# Design review of a minibinder against a Bacteroidales AraC family transcriptional regulator

Target sequence: MNKSNHIRTDEESRRQSEGYTGLLAFKLAQTGRRYNREVVRSILRSILFDYLELMTVVVPTGETSVEGQRKVLFQQFLELLSMRHVKHQPVDTYAQELCVSPGYLTKVSKDLSGKTAMKWIREYTEQDVRYCLTNSDRSVKEICKDLGFPELSFFSKFCRRALGCSPTAYRKKAKASRGQIPNV

Starting binder, 71 residues: MYKYIANQLFLFVEIDKEYPDLIDFSDDLSVYTILKALEENGKLKDFSPEEREKVEEALDYAKERLRRRAR

Computed backbone of the complex, before any changes:
Amino acid sequence: MNKSNHIRTDEESRRQSEGYTGLLAFKLAQTGRRYNREVVRSILRSILFDYLELMTVVVPTGETSVEGQRKVLFQQFLELLSMRHVKHQPVDTYAQELCVSPGYLTKVSKDLSGKTAMKWIREYTEQDVRYCLTNSDRSVKEICKDLGFPELSFFSKFCRRALGCSPTAYRKKAKASRGQIPNV
Amino acid sequence: MYKYIANQLFLFVEIDKEYPDLIDFSDDLSVYTILKALEENGKLKDFSPEEREKVEEALDYAKERLRRRAR
Repeated sequence: MNKSNHIRTDEESRRQSEGYTGLLAFKLAQTGRRYNREVVRSILRSILFDYLELMTVVVPTGETSVEGQRKVLFQQFLELLSMRHVKHQPVDTYAQELCVSPGYLTKVSKDLSGKTAMKWIREYTEQDVRYCLTNSDRSVKEICKDLGFPELSFFSKFCRRALGCSPTAYRKKAKASRGQIPNV
Repeated sequence: MYKYIANQLFLFVEIDKEYPDLIDFSDDLSVYTILKALEENGKLKDFSPEEREKVEEALDYAKERLRRRAR
């Protein structure tokens, strides 16, 4: 008769692993797709979250020390930041979602990684900016709006600080190099 | 079960090596966190020496990526 426990079996793990591997291989082999980079990244993150959830069962429940709680908070911050489409938002926004003060989030981020929460937000935003400028046909104005900058002047200033040049200049440089999503 | 998890993370690392800039800091942190949790909680005891070496290589890879991104 059916068992009612919720323990993951080896067969379930195998099926899940084979499913993820097959889907990744399929997407990595596709060419000419506008959003394949995002799809592959989303699949990889889904895998990681699934396994992070499983690790909550593996780690002893008695490990709720202040340091353990700080590590969990920082992990959650980076997960929110990596998954959010519009990443360029105040530290307060992320802190509120994590139910902590902005100062505490920044302190934890700095202590565990050497970088403030704001620096992390800027670096993740920078990665998205580089990707969009390199791998899309959208205008600089459209990218600006899509990434949540209120005006082109703010976007240009961000790009000069983060990229070392204007977004138009960066795109021109990237045109000389290959910006293709992985085909193989 | 834990071998399948580890093998999936090895694939993750290989994809990251082939396609740089696809993976970000939170992904590297997650790989490190998962593998380290398995190691620290005795879940690798049924792994072959070859499989354990792959775990250490993946941990070193993720740790090096985390160190580089922390700058």

The site on the regulator was mostly helical. It included a polar stretch around Ser13, Ser17 and Thr21, a largely hydrophobic face from Leu44 to Met55, and a mixed surface bearing Leu78, Trp120, Gln127, Arg130 and Tyr131.

Every structure and binding outcome here was computed by a predictive model, and none was measured. Each variant carried replacements in the binder and was compared with its parent, the best design up to that point. The starting binder could not be placed on the target with confidence.

1. Arg67 to Lys left the design about as good a binder in the prediction. Lys67, in the binder's third helix, preserved the positive charge and made no consistent contact with the target, which may explain the indifference. The starting design remained the parent.

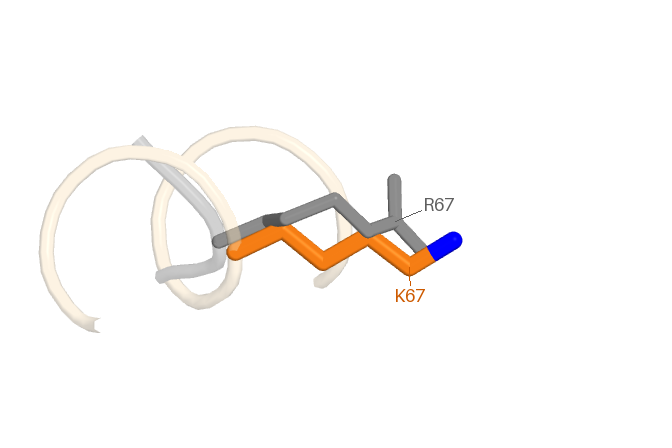
Arg67 to Lys, with the old side chain gray and the new one orange; target residues, blue in close-ups, are too distant to appear. Each close-up shows one of several predicted models, with close polar atoms joined by dashes; the description keeps to bonds found in a majority of the models.

2. The Leu22 to Gln variant was predicted to engage the target less strongly than the parent did. A hydrophobic loop residue became polar, but neither design had a reliable placement, so no contact explained the loss. The replacement was dropped.

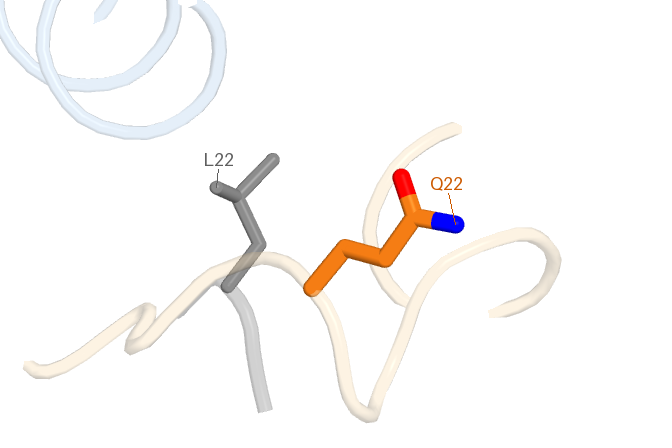
Leu22 to Gln, with the parent laid onto the variant's pose and no target residue within drawing range.

3. With Ile15 to Asp, Thr33 to Lys and Arg71 to His, predicted affinity sank below the parent's. These put charges into the first and second helices and altered the last residue. The binding position stayed uncertain, the three effects could not be separated, and none was kept.

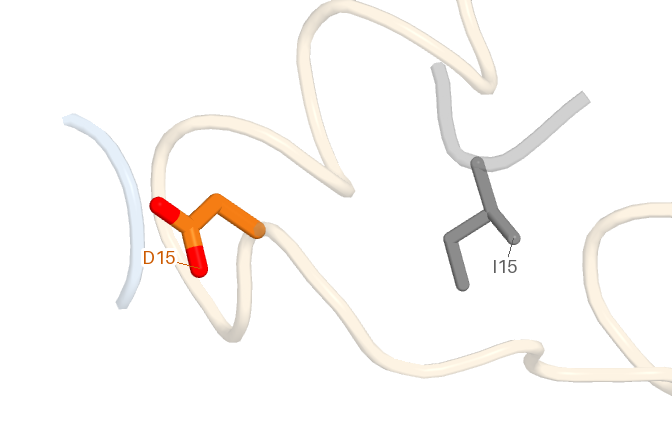
Ile15 to Asp, with the parent laid onto the variant's pose and no target residue near enough to show.

4. Tyr4 to Phe, Leu9 to Glu, Leu22 to Val and Ala37 to Lys made a weaker predicted binder. The first helix lost a hydroxyl and gained an acid, the loop side chain shortened, and the second helix gained a positive charge. There was no dependable interface to interpret, and the parent stood.

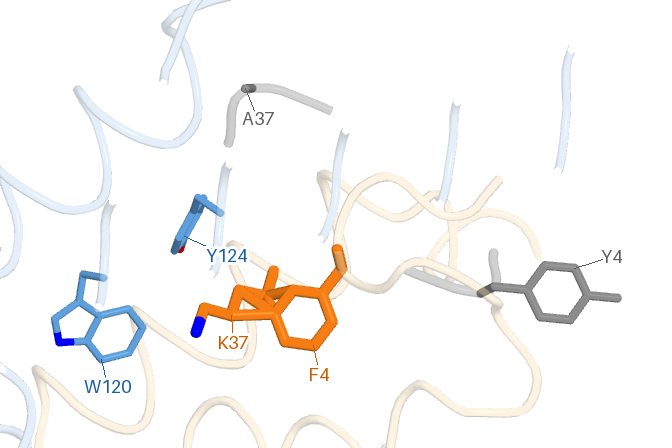
Tyr4 to Phe and Ala37 to Lys with target Trp120 and Tyr124, the parent laid onto the variant's pose.

5. The variant with Tyr4 to Phe, Val31 to Ile and Lys43 to Arg engaged the target less strongly in the model than the parent did. All three were conservative, falling in the first helix, the second helix and a loop, respectively. The binder still found no settled position, and the set was discarded.

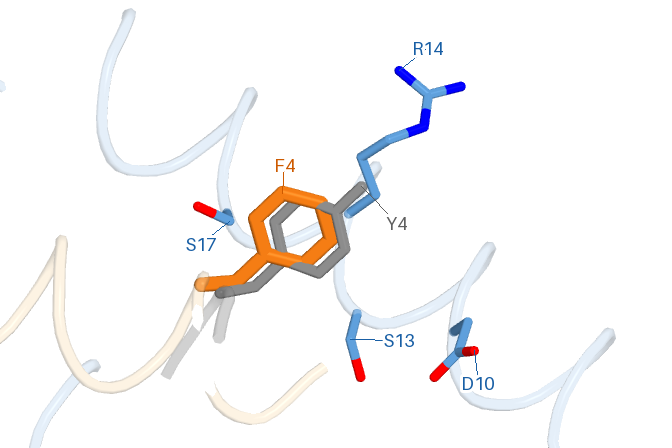
Tyr4 to Phe beside target Asp10, Ser13, Arg14 and Ser17.

6. With Gln8 to Leu, Leu22 to Ala, Thr33 to Ser and Leu38 to Phe, computed affinity fell below the parent's. The first helix traded an amide for a hydrocarbon, two side chains shrank, and the second helix gained a ring. The placement was too uncertain to suggest a cause, and the parent was retained.

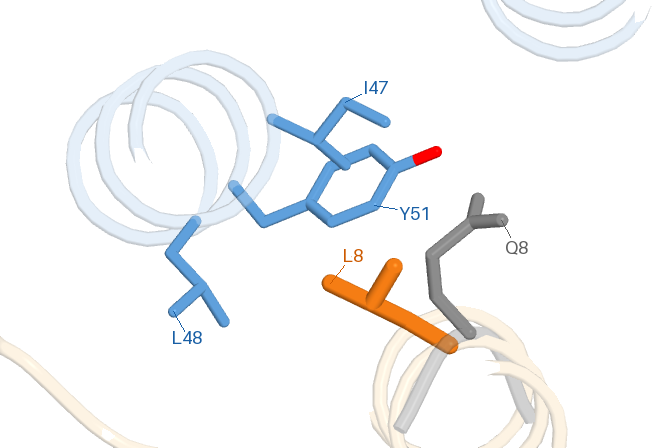
Gln8 to Leu near target Ile47, Leu48 and Tyr51, the parent laid onto the variant's pose.

7. Phe12 to Ile made the design a stronger predicted binder. The complex now had a defined arrangement, with Ile12 of the binder's first helix resting against target Leu44, Ile47 and Leu48. A branched aliphatic side chain of this size probably fitted that hydrophobic patch better than a broad, rigid ring. This variant became the parent.

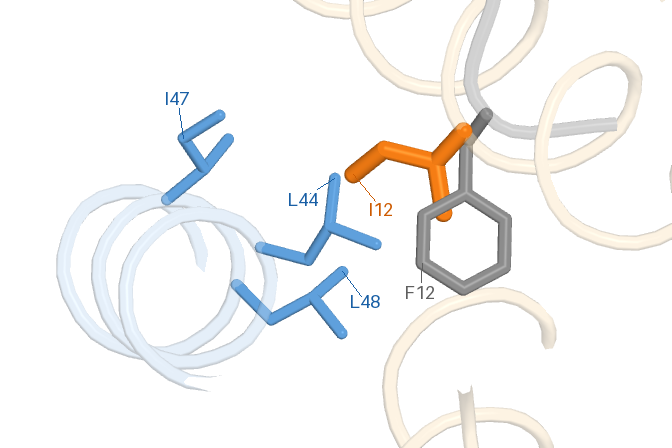
Phe12 to Ile beside target Leu44, Ile47 and Leu48.

8. The Leu29 to Arg variant was expected to engage the target less strongly than the parent did. Neither side chain at this second-helix position held a steady contact, but the binder shifted. Its Leu22 left target Leu44, its Asp24 lost a salt bridge to target Arg45, and its Asn41 left target Val59. The cost therefore seemed indirect, and the variant was set aside.

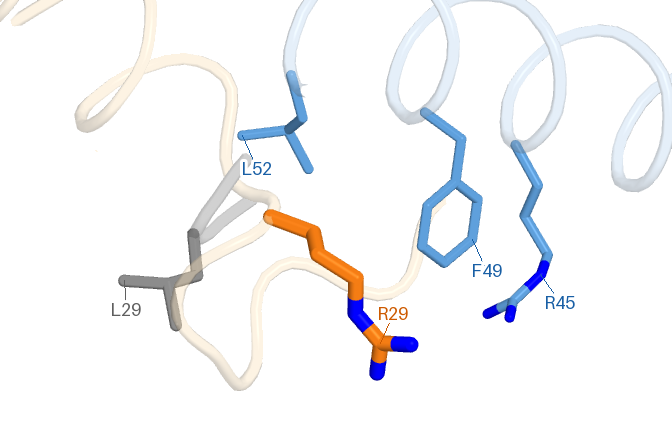
Leu29 to Arg with target Arg45, Phe49 and Leu52, the parent laid onto the variant's pose.

9. With Tyr4 to Trp, Ile15 to Phe and Leu38 to Tyr, predicted affinity sank far below the parent's. In the parent, Tyr4 had lain against target Ser13 and Arg14, Ile15 against target Leu28 and Leu44, and Leu38 against target Met55. Enlarging all three may have crowded the interface, since the binder lost its defined placement. None was kept.

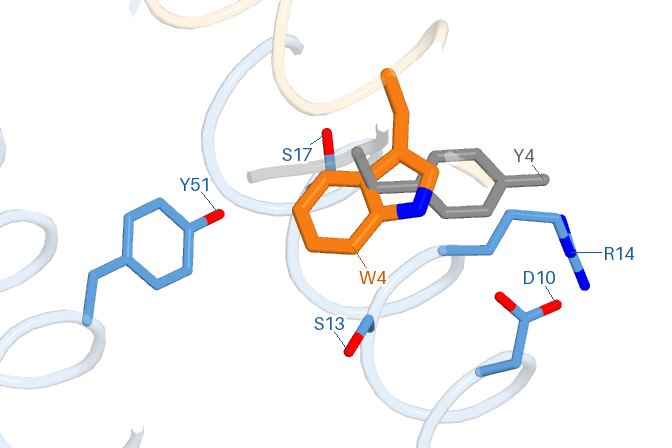
Tyr4 to Trp, laid onto the parent's pose, near target Asp10, Ser13, Arg14 and Ser17.

10. Gln8 to Asn, Asp27 to Ser and Leu29 to Arg left the design a stronger binder in the model. Binder Gln8 had hydrogen-bonded to target Ser17 and Thr21. The shorter Asn8 kept those bonds, added others to target Tyr51 and the Ser17 backbone, and packed against target Tyr20. Ser27 gave up a salt bridge to target Arg45, and Arg29 only grazed target Gln76. The richer bonding at position 8 was a plausible source of the gain, though it was not isolated. All three were carried forward, including Arg29, which had been unfavorable alone.

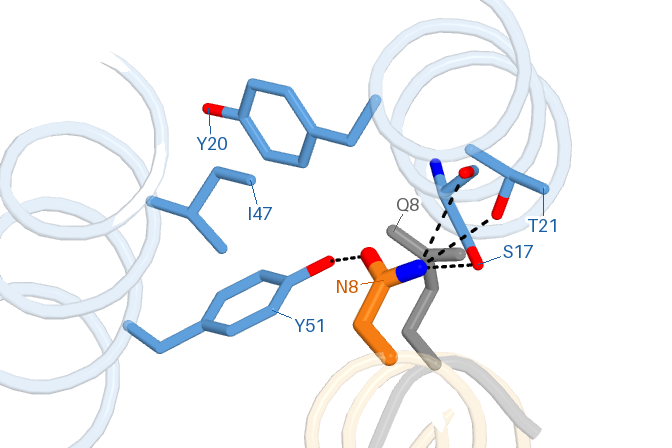
Gln8 to Asn among target Ser17, Tyr20, Thr21 and Tyr51.

11. The variant with Met1 to Thr, Tyr4 to Ser, Ile5 to Val and Asn8 to His was predicted to engage the target far less strongly than the parent did. The first three shrank side chains that had covered target Arg8, Ser13, Arg14, Tyr51 and Leu54, and histidine probably could not reproduce the asparagine's hydrogen bonds. No reliable placement survived, and the parent stood.

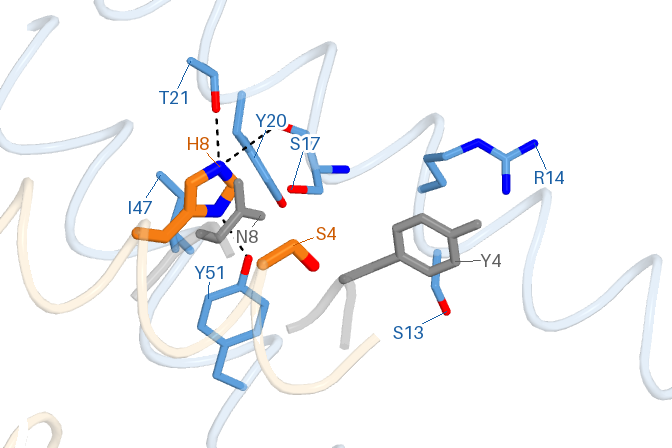
Asn8 to His and Tyr4 to Ser near target Ser13, Arg14, Ser17, Thr21 and Tyr51.

12. The Tyr4 to Trp variant's computed affinity dropped far below the parent's. Binder Tyr4 had packed against target Ser13 and Arg14 and made a backbone hydrogen bond with target Ser17. Tryptophan alone was enough to unsettle the complex, suggesting that its larger ring did not fit there, and it could have accounted for the loss in variant 9. Tyrosine stayed.

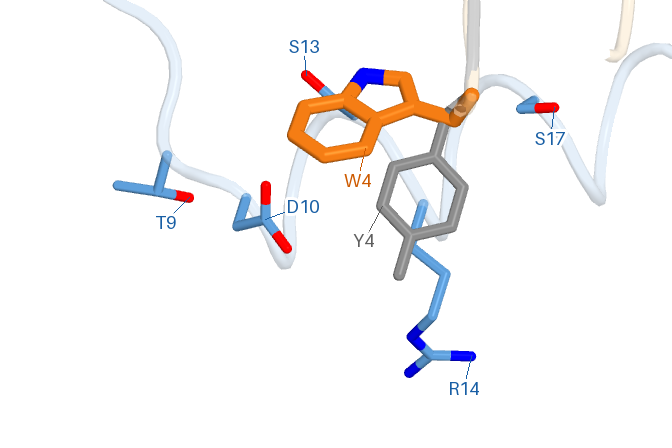
Tyr4 to Trp, laid onto the parent's pose, beside target Thr9, Asp10, Ser13, Arg14 and Ser17.

13. Ile5 to Phe, Ile12 to Val and Arg29 to Leu made a far weaker predicted binder. In the parent, Ile5 had met target Tyr51 and Leu54, and Ile12 had met target Leu44 and Leu48, while Arg29 hardly reached the target. Too much bulk at position 5 or too little at 12 could explain why the variant had no settled position. It was discarded.

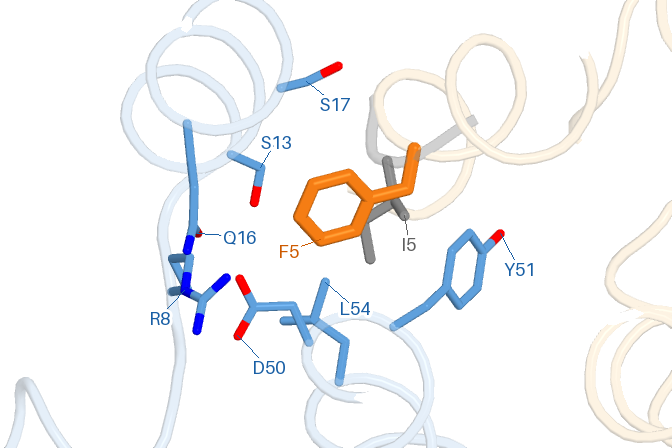
Ile5 to Phe near target Ser13, Ser17, Tyr51 and Leu54.

14. The variant with Tyr2 to Phe, Ile23 to Val, Phe25 to Tyr and Lys45 to Glu engaged the target far more strongly in the model than the parent did. The binder shifted, and its Tyr25 lay against target Leu78 and Trp120, whereas Phe25 had held no steady contact. Val23 still met target Leu44 and added a backbone hydrogen bond with target Gln127. Position 2 moved from target Val58 to Met55, and position 45 stayed out of contact. Binder Tyr19 also gained target Tyr131, and binder Asp21 gained target Gln127 and Arg130. The wider interface probably explained the gain, although no single replacement could be credited. All four entered the parent.

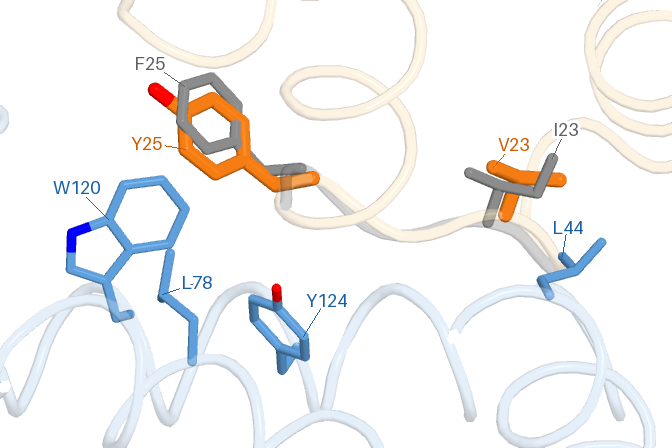
Phe25 to Tyr and Ile23 to Val with target Leu44, Leu78, Trp120 and Tyr124, the parent laid onto the variant's pose.

15. The Val31 to Leu variant's expected affinity fell below the parent's. Both side chains only brushed target Leu48 from the second helix, but binder Asp21 lost its salt bridge to target Arg130. The longer side chain may have disturbed the neighboring binder loop indirectly. Valine stayed.

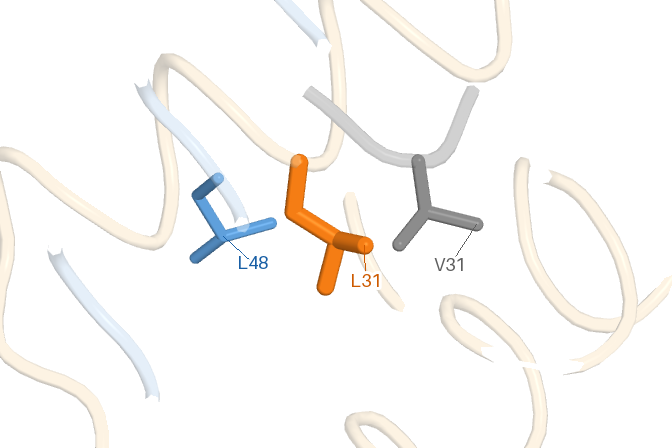
Val31 to Leu beside target Leu48.

16. Glu18 to Lys, Leu66 to Ile and Arg69 to Leu left the design a weaker predicted binder. Lys18 scarcely reached target Val184, position 66 remained out of contact, and position 69 kept its backbone hydrogen bond with target Lys115. Binder Tyr19 lost its packing against target Tyr131, which perhaps outweighed a new hydrogen bond from binder Asp24 to target Tyr124. The parent was retained.

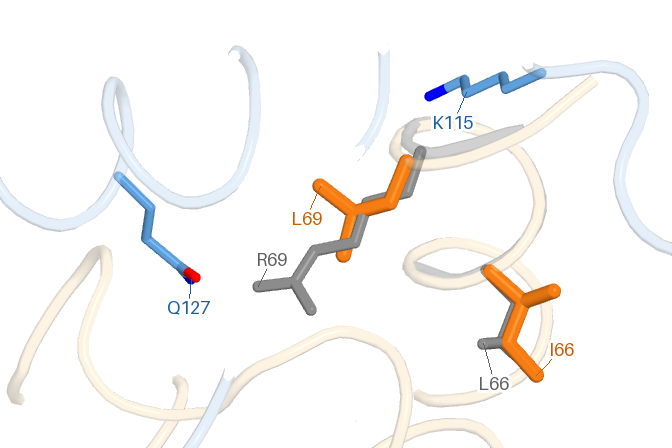
Arg69 to Leu and Leu66 to Ile with target Lys115 and Gln127.

17. The variant with Met1 to Leu, Leu38 to Tyr, Lys43 to Val and Arg69 to Thr was predicted to engage the target far less strongly than the parent did. All four had made contacts: Met1 with target Arg8, Asp10, Ser13 and Leu54, and the others with target Met55, Val58 and Lys115, respectively. The variant lost its placement and was dropped. Tyr38 recurred from variant 9 but was never tested alone.

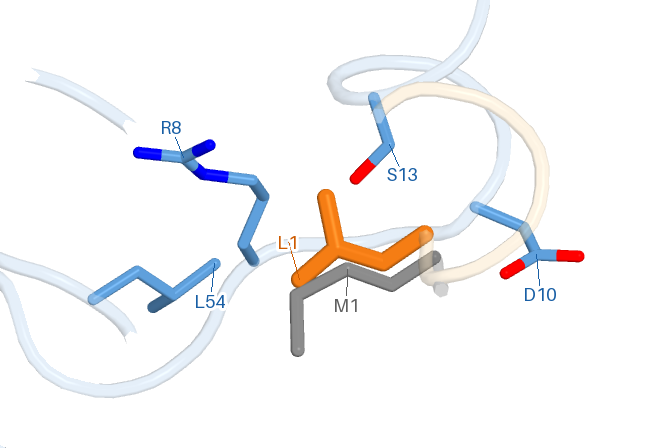
Met1 to Leu, laid onto the parent's pose, near target Arg8, Asp10, Ser13 and Leu54.

18. With Glu18 to Tyr, Asp24 to Val and Tyr25 to Trp, modelled affinity sank far below the parent's. Binder Glu18 had made no steady contact, but Asp24 had hydrogen-bonded to target Ser82, which a valine side chain cannot do. Tryptophan may also have been too large against target Leu78 and Trp120. The binder could no longer be placed reliably, and the set was rejected.

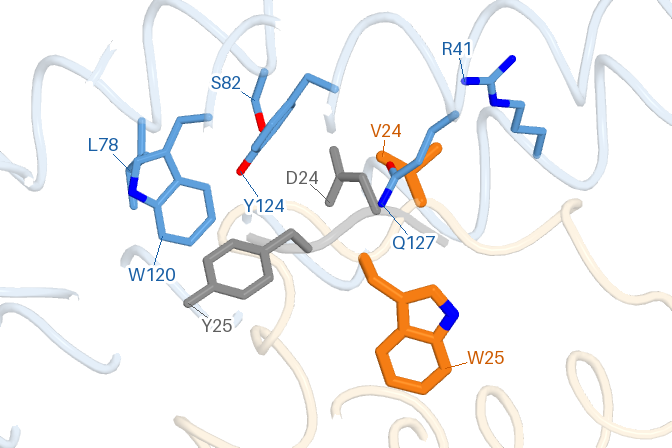
Tyr25 to Trp and Asp24 to Val near target Leu78, Ser82, Trp120 and Tyr124.

Variant 14 was the best design overall, with a confidently modelled interface and far stronger predicted binding than the start. Its accumulated replacements were Phe2, Asn8, Ile12, Val23, Tyr25, Ser27, Arg29 and Glu45.

Final sequence: MFKYIANNLFLIVEIDKEYPDLVDYSSDRSVYTILKALEENGKLEDFSPEEREKVEEALDYAKERLRRRAR

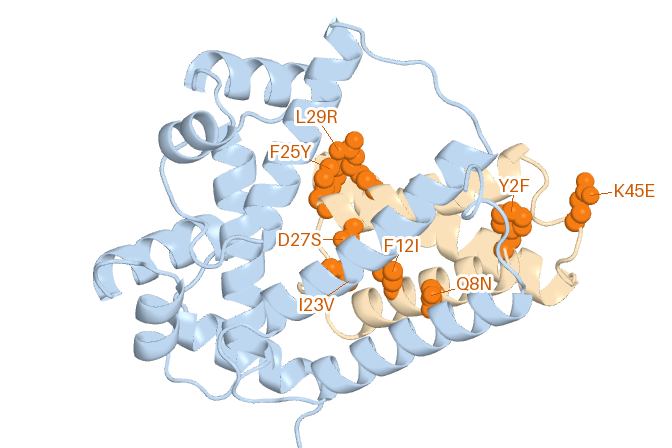
The whole final complex, with the target pale blue, the binder pale orange and the side chains that differ from the start as orange spheres.

The predictions favored a binder that covered three parts of this target. At the polar stretch, they favored a short amide, binder Asn8, bonding to target Ser17, Thr21 and Tyr51, with binder Met1, Tyr4 and Ile5 packed alongside. On the hydrophobic face, they favored medium aliphatic side chains: binder Ile12, the only gain traced to a single replacement, against target Leu44 and Leu48, and binder Ile34 and Leu38 around target Met55. On the mixed surface, the favored design set binder Tyr19 and Tyr25 against target Tyr131 and Trp120, and the acids at binder positions 21 and 24 against target Arg130 and Ser82.

Single replacements argued against tryptophan at binder position 4, phenylalanine at 12, glutamine at 22 and leucine at 31, and arginine at 29 was unfavorable on its own. Combined replacements argued, less conclusively, against bulkier aromatics at 5, 15, 25 and 38, and against disturbing the hydrogen bonds at 8 and 24.